Mutating a minibinder against a Cetobacterium metallohydrolase

The target is a D-Ala-D-Ala carboxypeptidase family metallohydrolase from Cetobacterium.

Target sequence: MNKKISNYFSEKESIKSSTGDRLGIKNVVPENLKKIVAYTAARMDTVRLFLNVPCTVNSFYRNLQLNNAVGGSKTSDHMNGRAIDFVPVGMNLREAYNKIKNSGLSYDQLIIYPNQRFIHISFKDDITTERKMAFEK

Starting binder sequence: MEINFEFFDGKELMYLAENLINAVANFLRKKGLGGEKEVEKLEREFERAEYDDEKYKKIYEKAKELMLKYQ

All the structures and binding outcomes here come from computation, and none has been measured.

Problem: Explain whether the binder variant with F8P and Y15R is predicted to gain or lose affinity compared with the starting design.

Solution: It loses a great deal of predicted affinity. In the binder's opening loop, F8 lies against target A38, Y39 and A42, and the smaller proline gives up A38. On the first helix, R15 replaces tyrosine's hydrogen bond to target D126 with a salt bridge. Binder F7 also leaves A38, so weaker nonpolar contact along the loop may be the cost.

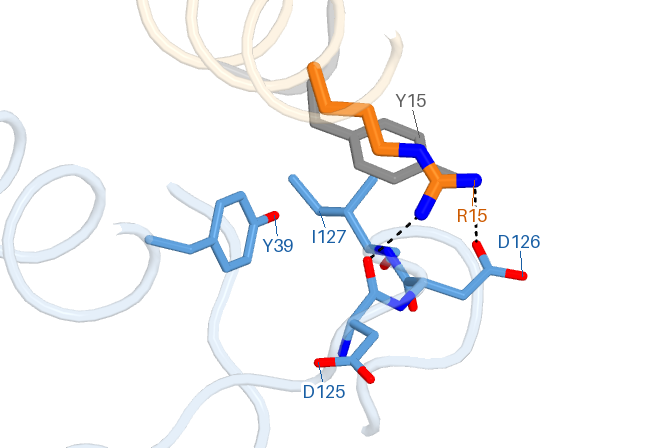
Y15R near target Y39, D125, D126 and I127, with the old side chain gray, the new one orange and target residues blue. Dashes in these pictures mark polar contacts in a single prediction; the text follows the consensus of the predictions, so the two can differ.

Problem: If L16F and M67A went into the binder, would the modelled complex be more or less stable?

Solution: Less stable, in the model. F16, on the first helix, meets the same target residues as leucine: Y39, A42 and R43. On the third helix, M67 rests against target F50, whereas alanine only grazes L49. Uncovering the F50 ring may hurt, though the bulkier F16 could share the blame.

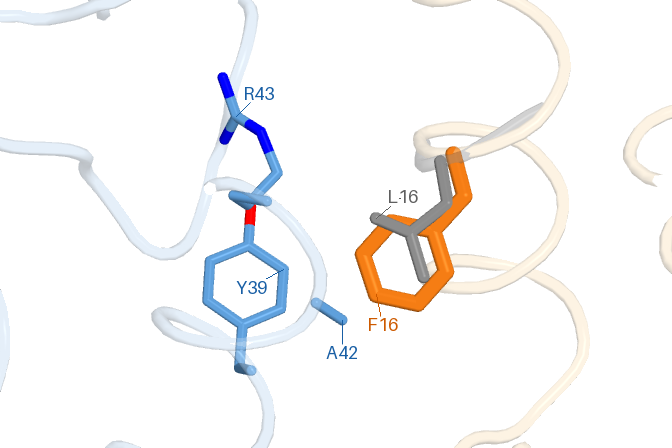
L16F beside target Y39, A42 and R43.

Problem: My colleague thinks the variant with Y15F and L20Y is predicted to bind more poorly than the best design so far. Is that true?

Solution: Yes, predicted binding is weaker. F15 stays against target D126 and I127 but lacks the hydroxyl that bonds to D126. Y20, midway along the first helix, keeps leucine's contact with target T46 and adds L49. The lost hydrogen bond is a plausible cause, as is crowding by the new ring.

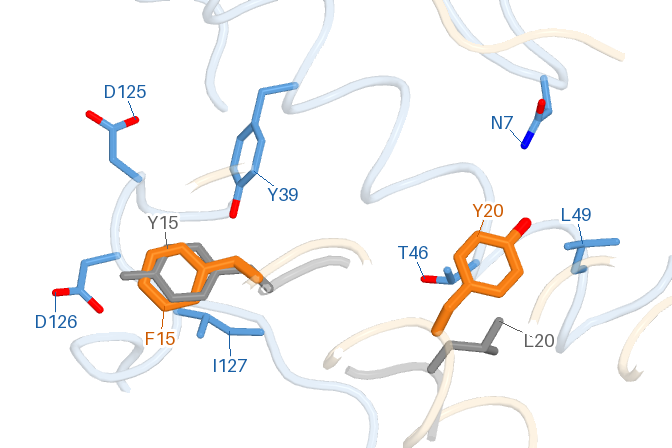
Y15F and L20Y with target T46, L49, D126 and I127.

Problem: Do A23M and Q71D bring about stronger predicted binding than that of the best design so far?

Solution: No, predicted binding weakens. On the first helix, A23 touches target L105, and methionine reaches F50 as well. At the binder's C-terminus, Q71 hydrogen-bonds to the backbone of target L49 and F50, while the shorter aspartate bonds only to N52. Aspartate has no side-chain donor for backbone carbonyls, which may outweigh the added contact.

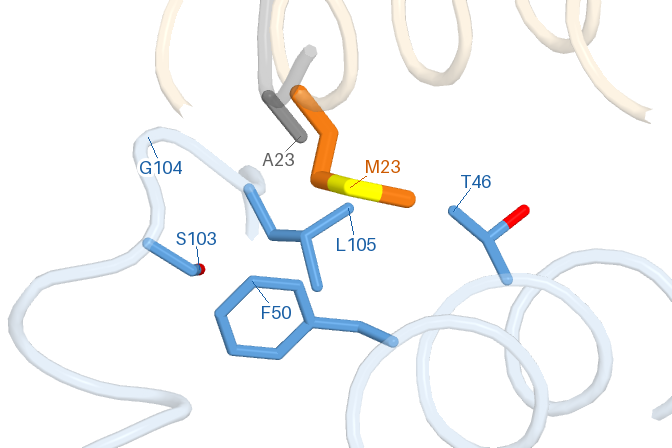
A23M near target T46, F50 and L105.

Problem: Would L16R with M67W be considered an affinity-maturing change in the predictions?

Solution: No, it sharply erodes predicted affinity. The model cannot place this variant reliably, so its contacts are unknown. Arginine would put a positive charge where leucine nestles among target Y39, A42 and the positively charged R43. Tryptophan may also be too bulky for methionine's place beside target F50.

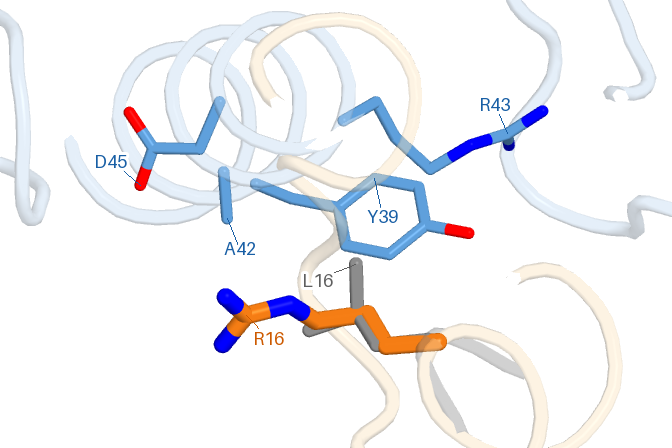
L16R laid onto the earlier design's pose, near target Y39, A42, R43 and D45.

Problem: Explain whether the variant with L16M and N19I is expected to gain or lose affinity.

Solution: It loses predicted affinity. M16 keeps target A42 and R43 but lets go of Y39. One turn along the helix, N19 touches target L105 and I127 and hydrogen-bonds to the S106 backbone. Isoleucine touches R43 and I127 but cannot make that bond, which suggests that this site suits a polar tip.

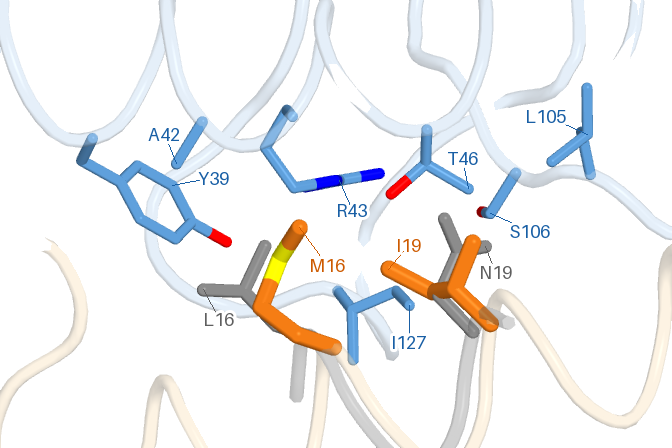
N19I and L16M with target Y39, A42, R43, S106 and I127.

Problem: If Y15I and K30Y went into the binder, would the modelled complex be more or less stable?

Solution: The modelled complex is less stable. I15 abandons target D126 and I127 for Y39. Near the end of the first helix, K30 hydrogen-bonds to the backbone of target N102, while tyrosine finds no lasting partner. Binder N19 also loses its bond to target S106. All three variants that replace Y15 have fared worse, hinting that it matters, though none changes it alone.

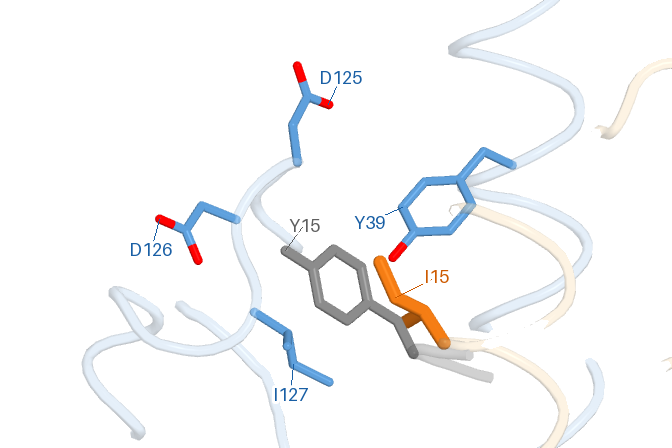
Y15I near target Y39, D125, D126 and I127.

Problem: Is it true, as my colleague thinks, that the variant with N22I and F27Y is predicted to bind more poorly than the best design so far?

Solution: No, it is predicted to bind far more strongly. On the first helix, N22 only skims target S103 and G104, whereas isoleucine settles against G104. Glycine leaves its backbone exposed, which may suit a branched nonpolar neighbour. Y27 keeps the ring contact with target F50. Binder N26 gains a hydrogen bond to the target S103 backbone, and binder Y60 and K64 both bond to target N7. Neither mutation can be credited alone, and both are carried forward in the new best design so far.

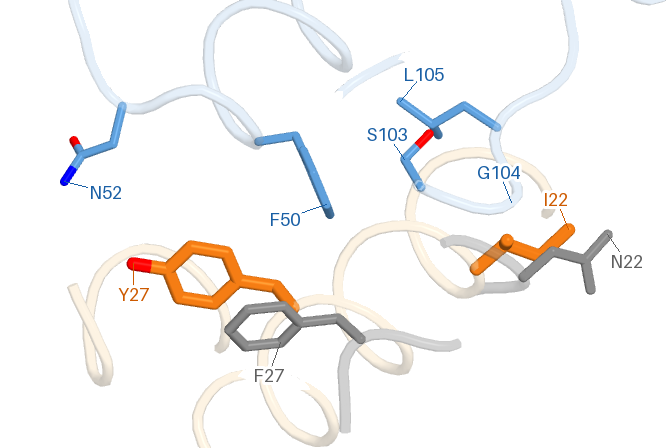
F27Y and N22I with target F50, N52, S103, G104 and L105.

Problem: Do M1F and Q71E bring about stronger predicted binding than that of the best design so far?

Solution: No, predicted binding weakens greatly. The flexible M1 touches target N7 and Y8, but phenylalanine keeps only N7, and binder E2 loses its backbone hydrogen bond to N7. Glutamate, lacking the amide of Q71, drops the bond to the target L49 backbone and hardly reaches N52. Both ends of the binder appear to loosen.

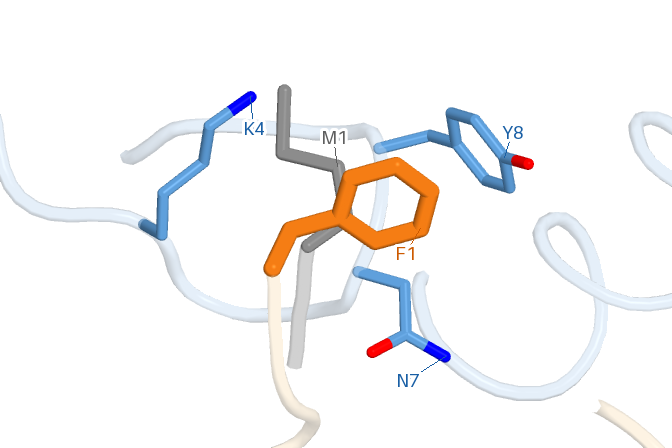
M1F near target K4, N7 and Y8.

Problem: Would L16F with K64Q count as an affinity-maturing change in the predictions?

Solution: No, predicted affinity falls steeply. F16 again keeps leucine's three partners. On the third helix, Q64 still touches target L49 but loses lysine's hydrogen bond to N7. Binder M1 and E2 also lose contacts with target Y8 and N7, so loosening around N7 may be responsible. This is the second loss involving L16F, leaving it under suspicion too.

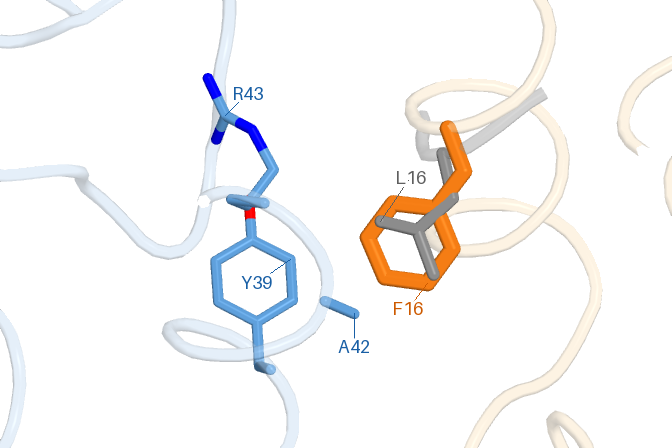
L16F with target Y39, A42 and R43.

Problem: Explain whether the variant with E12D and L68R is predicted to gain or lose affinity compared with the best design so far.

Solution: Its predicted affinity drops. Early in the first helix, D12 preserves glutamate's salt bridge to target K35 and its contact with Y39. On the third helix, L68 rests on target L49, while arginine only brushes L49 and Y8. A charged side chain is probably a poor partner for that leucine.

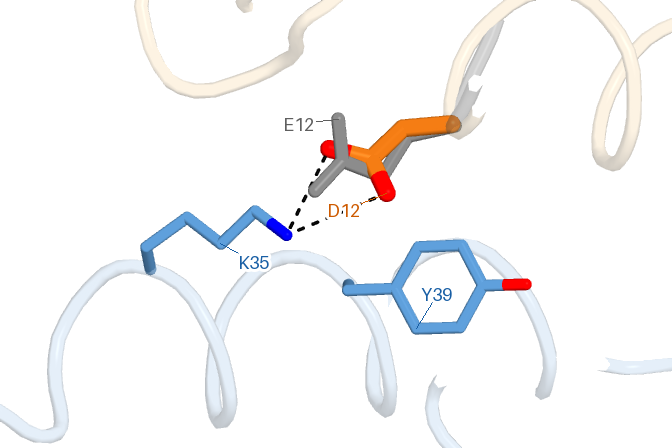
E12D beside target K35 and Y39.

Problem: If L16D and N19E went into the binder, would the modelled complex be more or less stable?

Solution: Much less stable in the model, which finds no dependable binding arrangement. Aspartate would bring a charge into leucine's largely nonpolar seat by target Y39 and A42. Glutamate would remove the amide with which N19 bonds to the target S106 backbone. Both charges tried at binder position 16 accompany large losses, suggesting that it needs a hydrophobic residue.

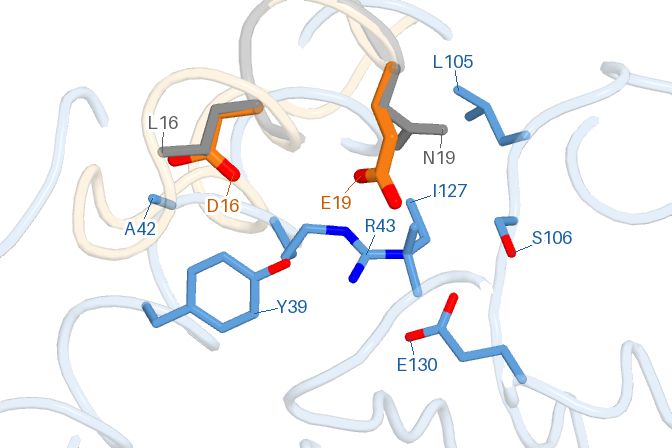
N19E and L16D laid onto the earlier design's pose, near target Y39, A42, R43, S106 and I127.

Problem: My colleague expects the variant with I3V and F7V to bind more poorly than the best design so far. What is your opinion?

Solution: Predicted binding is comparable, and the mutations are not kept. In the opening loop, V3 retains the backbone hydrogen bond to target N7 and trades contact with A42 for S6 and N7. V7 scarcely reaches target A38, which phenylalanine lies against. These positions seem to tolerate smaller nonpolar residues, unless the two effects cancel.

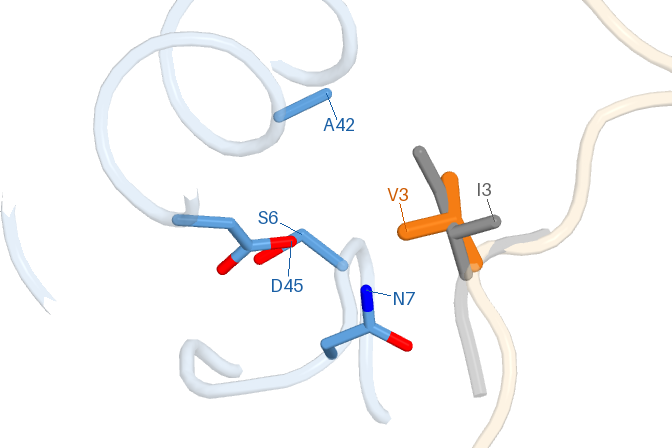
I3V near target S6, N7, A42 and D45.

Problem: Do F7H and K64Q bring about stronger predicted binding?

Solution: No, the model gives weaker binding. H7 keeps the ring contact with target A38. Q64 pulls back from target N7 and L49, and binder E2 and Y60 lose their hydrogen bonds to N7 too. Both variants with K64Q disturb these bonds around N7, suggesting that the longer lysine helps organize them.

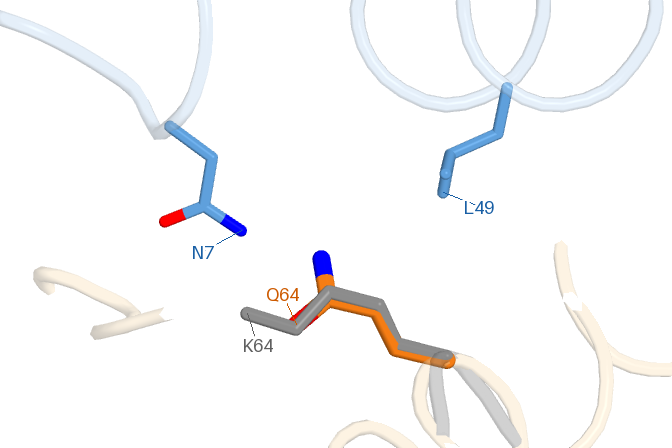
K64Q near target N7 and L49.

Problem: Would E2K with K30M be considered affinity-maturing in the predictions?

Solution: Yes, it matures predicted affinity. K2 loses the backbone hydrogen bond that E2 makes to target N7. M30 gives up lysine's bond to the target N102 backbone and only grazes N102 and F50. The contacts do not explain the gain, though they suggest that neither bond is essential. Both mutations join the best design so far.

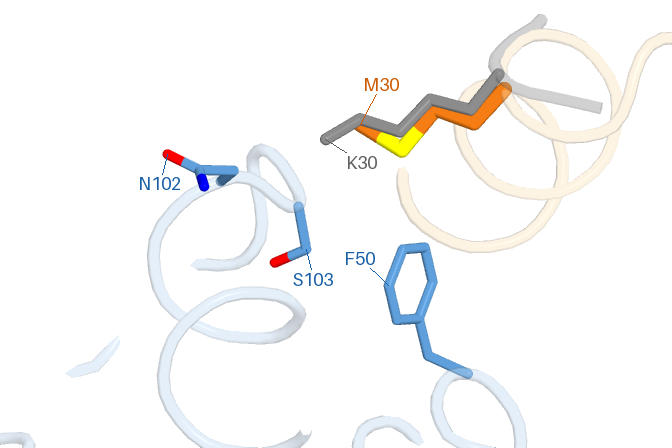
K30M near target F50, N102 and S103.

Problem: Explain whether the variant with M1F and Y27R is predicted to gain or lose affinity compared with the best design so far.

Solution: It suffers a large loss of predicted affinity. F1 again misses target Y8. R27 still touches target F50 and bonds to the L49 backbone, while binder Q71 loses its own bond there. Arginine may displace that glutamine while giving up ring-to-ring contact with F50. However, M1F appears in two large losses and could be at fault.

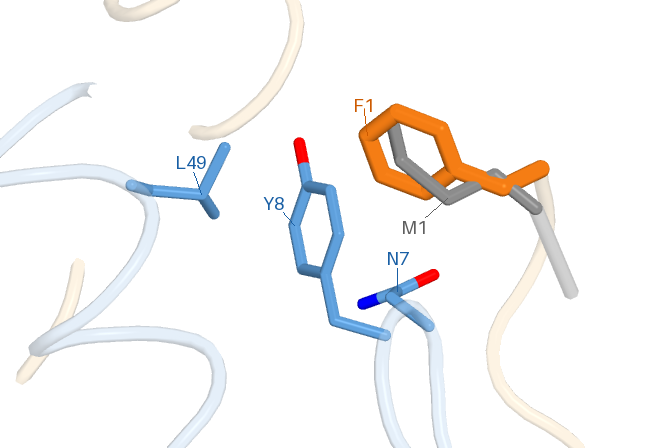
M1F with target N7, Y8 and L49.

Problem: If A23L and Y27W went into the binder, would the modelled complex be more or less stable?

Solution: It is predicted to be far less stable. L23 adds target F50 and S103 to alanine's contact with L105, and W27 stays against F50. Farther away, binder I3 leaves target A42 and binder D9 loses its salt bridge to target K35. Two enlarged side chains a turn apart may crowd F50 and shift the binder.

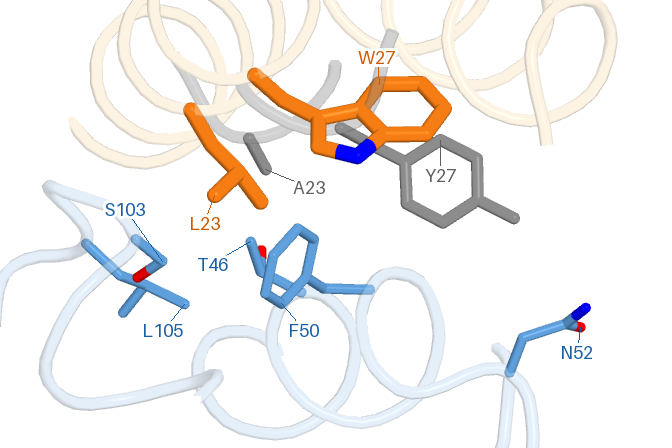
A23L and Y27W with target F50, S103 and L105.

Problem: Is my colleague correct that the variant with E12L and L68N is predicted to bind more poorly than the best design so far?

Solution: Yes, the prediction agrees with your colleague. L12 loses the salt bridge to target K35, keeps Y39 and adds the acidic D125, an unpromising partner for leucine. N68, like R68 earlier, largely loses touch with target L49. The repetition points toward the value of L68 without isolating it.

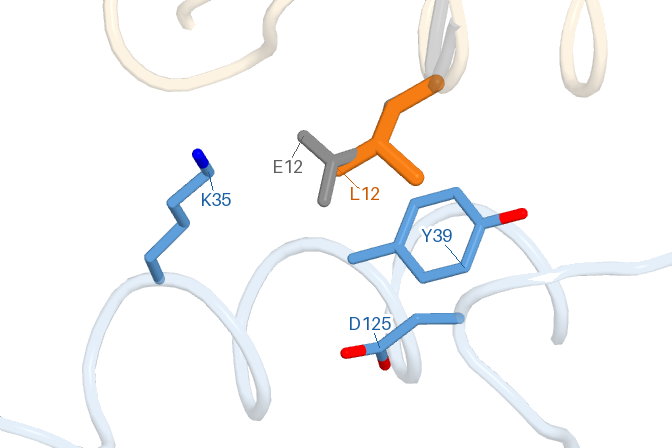
E12L near target K35, Y39 and D125.

Problem: Do E12Q and N19Q bring about stronger predicted binding than that of the best design so far?

Solution: Yes, stronger binding is predicted, and both mutations are kept. Q12 stays against target Y39, although binder positions 9 and 12 both lose their salt bridges to target K35. Q19 preserves the bond to the target S106 backbone and the I127 contact, and adds contact with L105 and S106. Binder I22 and A23 gain target L105 and F50 respectively, and binder Y27 bonds to target N52. The longer amide may seat the helix better, though Q12 could also contribute.

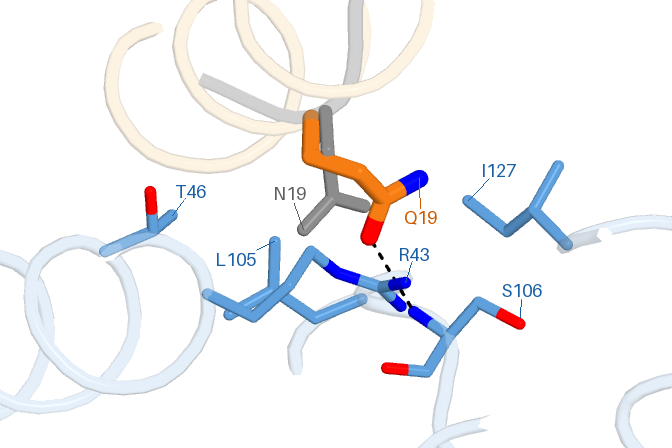
N19Q near target R43, T46, L105, S106 and I127.

This variant is the overall best, and it is predicted to bind far more strongly than the starting design. It carries E2K, E12Q, N19Q, N22I, F27Y and K30M.

Final binder sequence: MKINFEFFDGKQLMYLAEQLIIAVANYLRMKGLGGEKEVEKLEREFERAEYDDEKYKKIYEKAKELMLKYQ

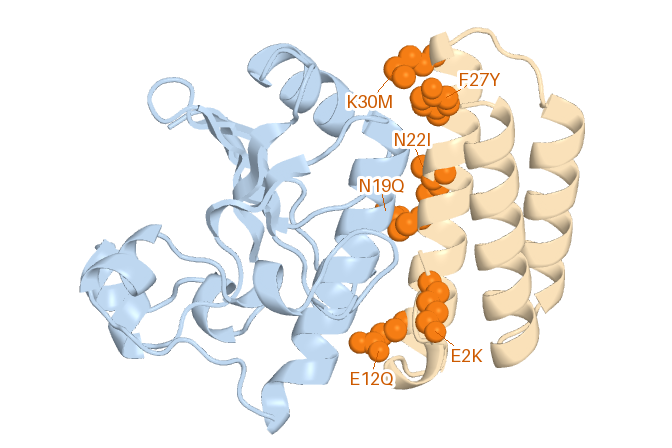
The whole final complex, with the target pale blue, the binder pale orange and the side chains that differ from the start as orange spheres.

Because the mutations come in pairs, preferences at single positions are inferences. The predictions favor a nonpolar core, with binder F8 and L16 against target Y39 and A42. Farther along the first helix, they favor I22 on target G104 and L105, a small A23, and Y27 and M30 beside target F50. On the third helix, they favor M67 and L68 near target L49.

Around this core, they favor well-placed hydrogen bonds: binder Y15 to target D126, Q19 to the S106 backbone, N26 to the S103 backbone, Y60 and K64 to N7, and Q71 to the L49 backbone. Salt bridges to target K35 appear dispensable, and binder positions 3 and 7 seem to accept valine.

The predictions argue against charge or extra bulk at binder position 16, larger residues at 23, tryptophan or arginine at 27, phenylalanine at 1, glutamine at 64, polar residues at 68 and acids at 71.